User: A tyrosine sits among the aliphatic side chains on the strands of my target, diacetyl reductase ((R)-acetoin forming) from Lactobacillus gasseri. How does this 80-residue minibinder meet that surface?

Target: MTKLAIVTGAGQGIGKGIAERLVKDGYAIAVADINSETATEVANKLRNKGYQAKAYYVDVGENKIVNVIYSAYVFS

Starting binder: MKIITFEDLVIVFADGSKFTEEYALLIIAQMFVFSEDEEERKAFRKVLKENRDEVLSVMKKTGRENSPAFKQVKKIINEN

Computed backbone of the complex, before any changes:
């Protein structure tokens, strides 16, 4: 059974590194970021290496509203 | 960095100083509404049902309780 990890801030920096480590441990990764371009790039790199990864636009801020644009279906 | 773990689902907040289980559940509820992947939906649904009181509380706090999308989540949480 494949475990699923959602990593926020995963389009860059520490979050990108975490996503890259988790795929090696067998996780399918939801790469979540407010920057959909970088999230898509990270997810694409992981998929090119044979891992399961999808990009999501997610604005998690500190606010009460989370807007999610599901960009991974465009990539499929 | 903050890691919140449910049984078969892990949420990692890379910039985690403010993020709580409550925010993790809100993110999962949003992703459930828009996910078309059966495995994702199954994992999200399990977490949402196992934490239904907290999910309902955060949906109410954020003004999402009556939106069409979150009525869908509310219905699923209340089913078996």

Model: That tyrosine, target Y56, touches binder M31 and hydrogen-bonds to binder E40. Nearby, binder V10 and V12 pair backbone to backbone with the target strand carrying L4, I6 and T8. All structures and binding outcomes here are computed predictions, not measurements.

User: What does D8N/A14P do in the first trial?

Model: Binder D8 rests on target M1, while A14 only grazes target T8, G9 and G15. The pair outperforms the start in silico and becomes the parent sequence. N8 makes little contact, but P14 settles against target T8, I14, G15 and I18. Proline's compact ring plausibly suits this largely nonpolar patch, though neither mutation is tested alone.

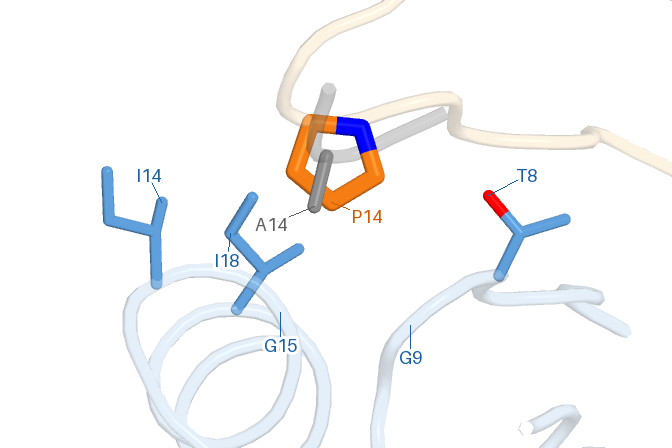
A14P beside target T8, I14, G15 and I18, with the old side chain gray, the new one orange and the target blue. Dashes in these pictures mark polar contacts in a single prediction; the description keeps to bonds found in a majority of the models.

User: And V10I/P14Y?

Model: Binder V10 pairs with target L4 and I6 and touches A5; P14 occupies the patch just described. This variant underperforms badly in silico. The binder shifts, I10 loses the backbone pairing, and Y14 keeps only target I14. Tyrosine may be too bulky there, but the two effects are entangled.

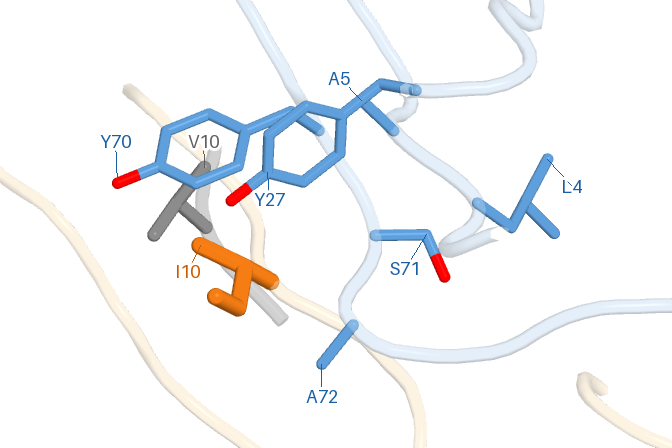
V10I with target L4, A5 and Y27.

User: What about shortening a loop acid with E36D?

Model: Binder E36 lies against target Y70 and hydrogen-bonds to it. The mutation is computed to be neutral, so the parent sequence stays. D36 forms a salt bridge with target K54 instead, while binder D37 stops packing against that lysine. The gain and losses may cancel.

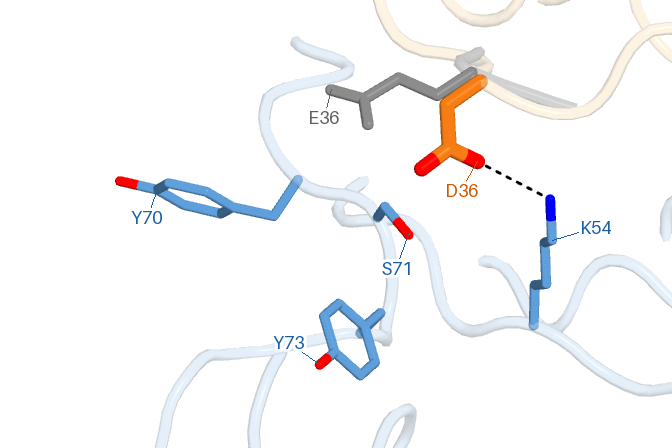
E36D with target K54 and Y70.

User: How does P14K/E36H fare?

Model: It replaces the proline by target I14 and I18 and the glutamate on target Y70. The combination is computed to be strongly unfavorable. No reliable bound arrangement emerges, so the new contacts are unknown. A flexible, charged lysine might suit the proline's patch poorly.

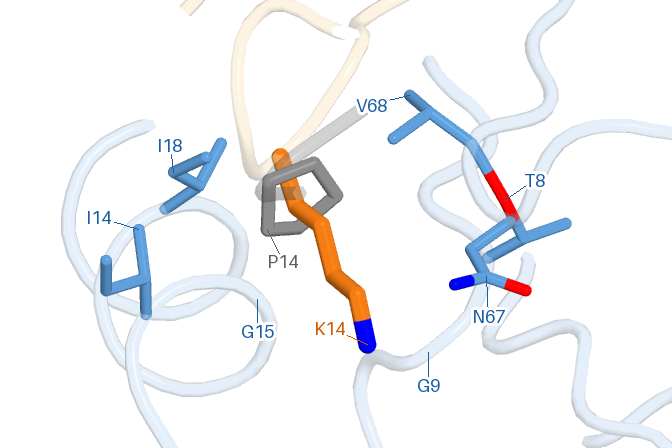
P14K with target T8, I14, G15 and I18.

User: And L9G/R64K?

Model: Binder L9 leans on target L4, and R64 brushes target K64, I65 and V66. In silico, the variant greatly underperforms the parent sequence and cannot be placed with confidence. Glycine removes a nonpolar side chain and could loosen the pairing strand.

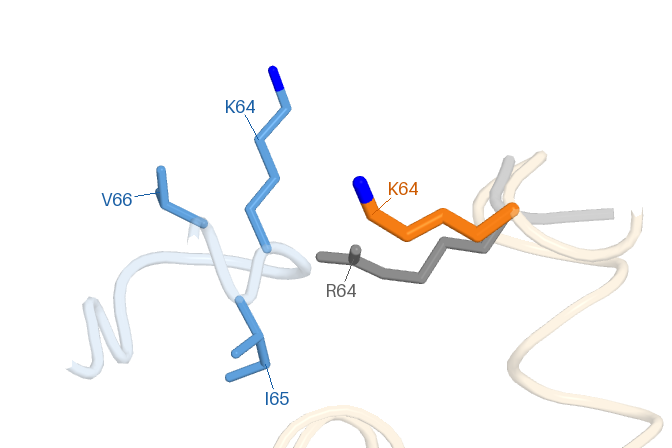
R64K, overlaid on the parent's pose, with target K64, I65 and V66.

User: What does R64K do alone?

Model: The arginine has only that glancing contact, and replacing it leaves predicted binding about level. The lysine skims target I65 and V66 and is not kept. This points to L9G as the likely problem in the previous trial.

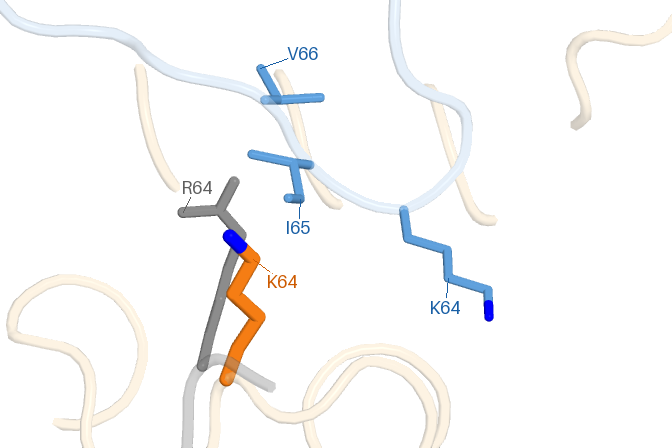
R64K with target K64, I65 and V66.

User: What happens with K18R/E36F?

Model: Binder K18 hardly reaches target E62, while E36 bonds to target Y70. These mutations are computed to be highly unfavorable, leaving the binder's position uncertain. Phenylalanine can make neither glutamate's hydrogen bond nor aspartate's salt bridge, which may matter, although K18R could contribute.

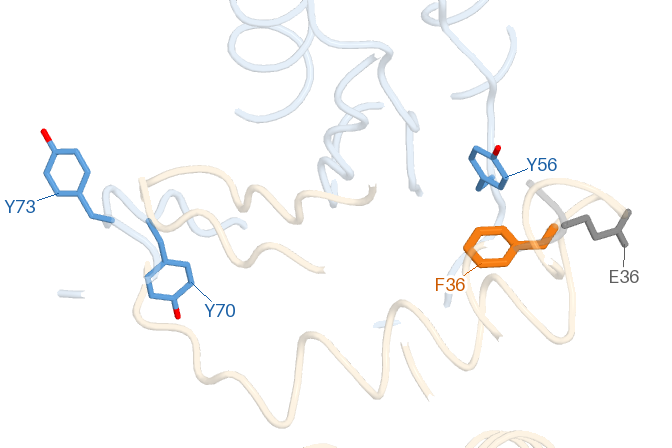
E36F with target Y56, Y70 and Y73.

User: And V12T/R64A?

Model: Binder V12 pairs with target I6 and T8 and nestles against V7 and I18; R64 skirts the target loop around I65. The pair underperforms by a wide margin in silico, with no dependable placement. Threonine has valine's shape but brings a hydroxyl to a greasy spot, a plausible cost that cannot be separated from R64A.

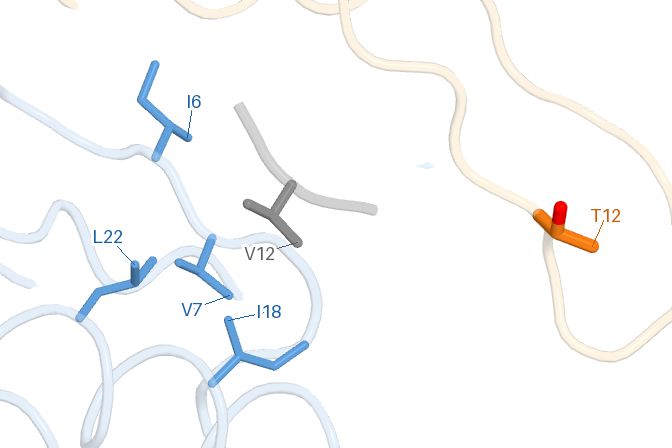
V12T, overlaid on the parent's pose, with target I6, V7, I18 and L22.

User: How about F13W/Q30S?

Model: Binder F13 sits on target T8, and Q30 lightly touches target V68. The change is computed to be very unfavorable. There is no trustworthy complex to inspect, so contacts cannot explain it, though tryptophan might crowd the end of the strand.

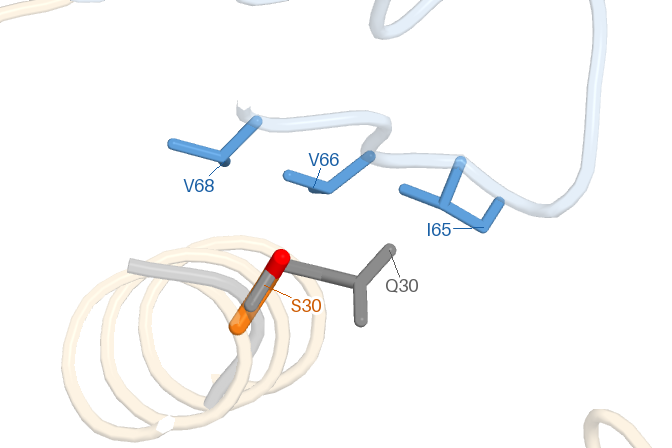
Q30S with target I65, V66 and V68.

User: What comes of V10F/F13H?

Model: Both lie on the binder's pairing strand, V10 against target A5 and F13 against target T8. The variant underperforms in silico. F10 keeps the backbone bonds and reaches target Y27, but H13 has no lasting contact. The binder shifts, bringing its Q30 to target V58 and D59 and pulling its F19 off target V60. The losses apparently outweigh the gains.

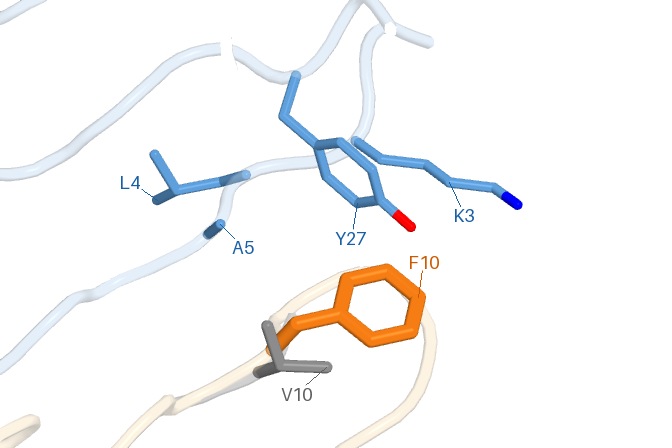
V10F with target K3, L4, A5 and Y27.

User: And L9P/D37E?

Model: Binder L9 contacts target L4, and D37 forms a salt bridge with target K54. Together the mutations are computed to be sharply unfavorable, and the binding geometry is unresolved. Proline, like glycine, is a poor strand former, so both trials at position 9 may reflect a disturbed strand.

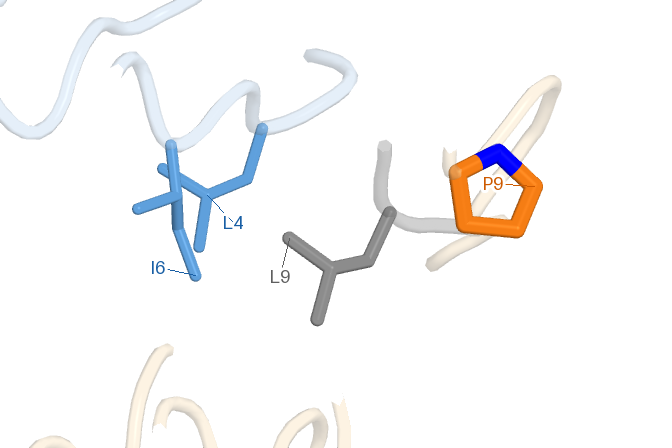
L9P, overlaid on the parent's pose, with target L4 and I6.

User: What does E40H do?

Model: E40, on the binder's second helix, lies against target K54 and hydrogen-bonds to Y56. Histidine is computed to be favorable and joins the parent sequence. It keeps both interactions and also packs against target L4 and Y56. Elsewhere, binder I11, I28 and M31 gain contacts with target T8, I6 and V58, respectively. The ring probably suits this mixed surface because it offers a flat face along with a hydrogen bond.

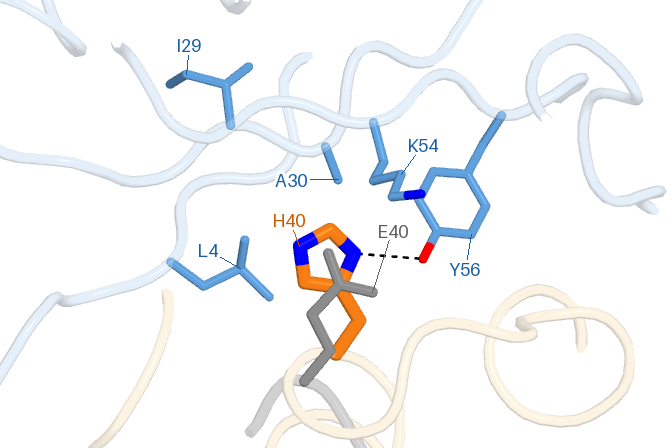
E40H with target L4, A30, K54 and Y56.

User: And V10I/S67A?

Model: Binder V10 pairs with the target strand and touches A5, whereas S67 has no stable target contact. This variant outperforms the parent sequence in silico, and both mutations carry forward. I10 keeps the pairing and reaches target Y27, while A67 stays off the interface. Binder Q30 and R64 gain packing against target V68 and K64, respectively. Isoleucine may add reach while remaining a good strand former, though S67A could contribute. The result also casts suspicion on P14Y in the earlier V10I trial.

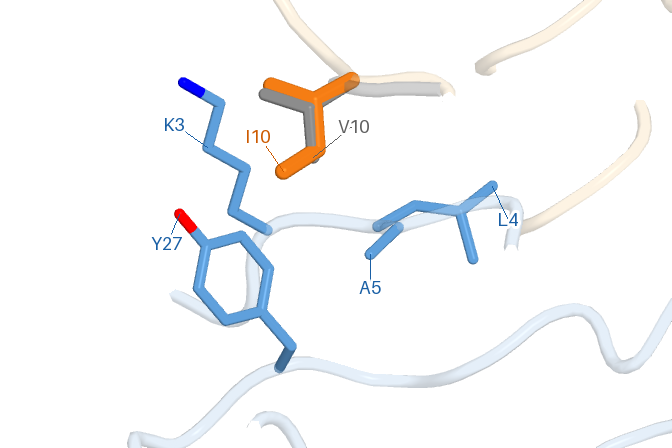
V10I with target K3, L4, A5 and Y27.

User: How does M31V/F34T compare?

Model: On the binder's first helix, M31 spans target I6, Y56, V58 and V68, and F34 also meets V68. In silico the pair underperforms severely. V31 retains only target I6 and Y56, T34 just grazes Y56, and the binder shifts, trading several other contacts. Two shorter side chains probably leave this nonpolar surface underfilled.

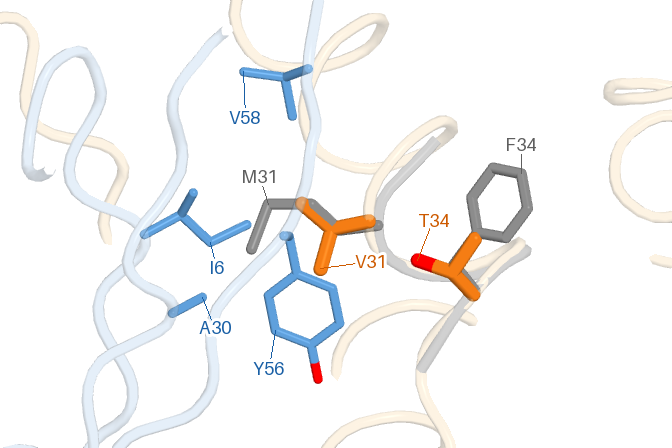
M31V/F34T, with the old binder overlaid on the new pose, beside target I6, Y56 and V58.

User: What about M31I?

Model: It replaces the same methionine, which stretches from target I6 to V68, and is computed to be unfavorable. I31 holds target I6 and Y56 but misses V58 and V68. The binder moves, and its Q30 and F34 also lose V68. Being hydrophobic seems insufficient here without methionine's long, unbranched reach.

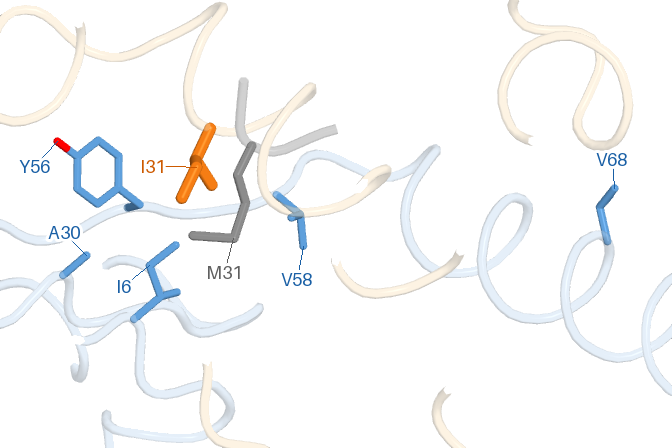
M31I with target I6, Y56, V58 and V68.

User: And I76M?

Model: I76, on the binder's third helix, has no persistent target contact. The computed outcome is essentially unchanged, and the parent sequence stands. M76 also stays clear of the target, which likely explains the indifference. Binder R64 loses its contacts with target K64 at no evident cost.

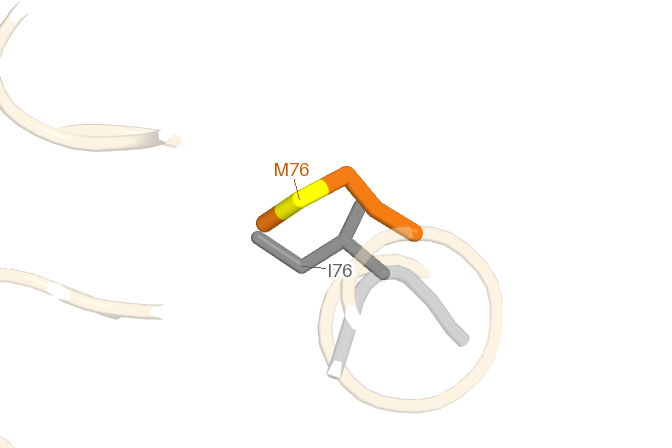
I76M, with no target residue close enough to draw.

User: What does M31V/R64K give?

Model: Binder M31 bridges target I6, Y56, V58 and V68, while R64 rests on target K64 and bonds to its backbone. The variant underperforms heavily in silico. V31 again reaches only target I6 and Y56, the new lysine makes scant contact, and binder I11, I28 and Q30 lose packing, despite gains at L9 and I27. Since R64K alone is neutral in an earlier parent sequence, the short valine is the likelier cause.

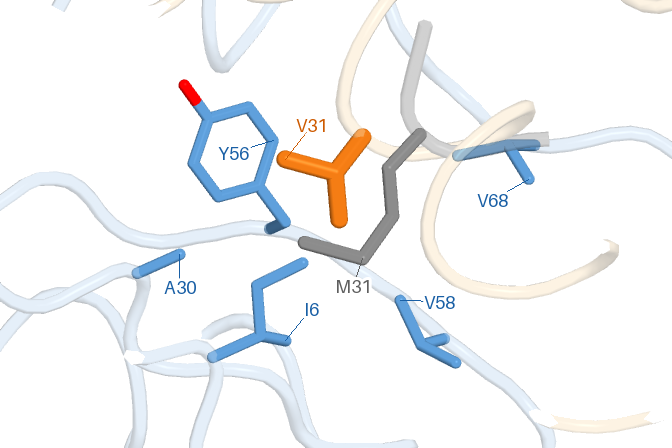
M31V with target I6, Y56, V58 and V68.

User: Which design is best overall?

Model: The one carrying D8N/V10I/A14P/E40H/S67A. It far outperforms the start in silico, and its interface is predicted with confidence.

Final binder: MKIITFENLIIVFPDGSKFTEEYALLIIAQMFVFSEDEEHRKAFRKVLKENRDEVLSVMKKTGRENAPAFKQVKKIINEN

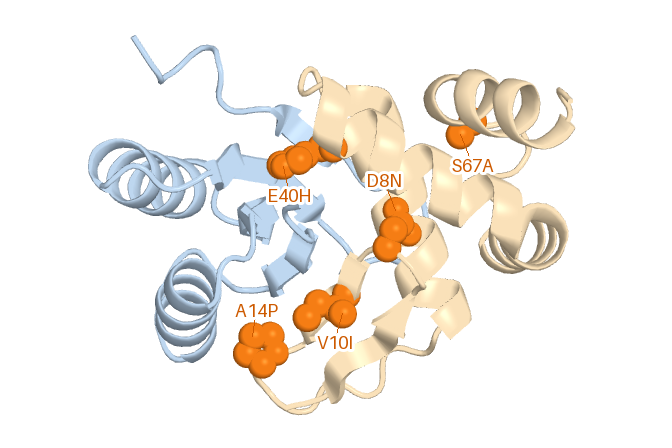
The whole final complex, with the target pale blue, the binder pale orange and side chains that differ from the start as orange spheres.

User: So what does this target want from a binder?

Model: The predictions favor a binder strand paired with target L4, I6 and T8, carrying nonpolar strand formers: leucine at 9, isoleucine at 10 and 11, valine at 12 and phenylalanine at 13. A compact proline follows at 14, against the target helix. Variants with glycine or proline at 9, a hydroxyl at 12, other rings at 13 or large residues at 14 all fare poorly, though each carries a second mutation.

The clearest single-mutation evidence surrounds target Y56. There, predicted binding favors histidine at binder position 40, which both packs and hydrogen-bonds, and a long, flexible methionine at 31, where shorter branched side chains are best avoided. Either acid serves at binder position 36, while ring side chains there appear only in unfavorable pairs. Binder positions 64 and 76 tolerate conservative changes, with no predicted gain.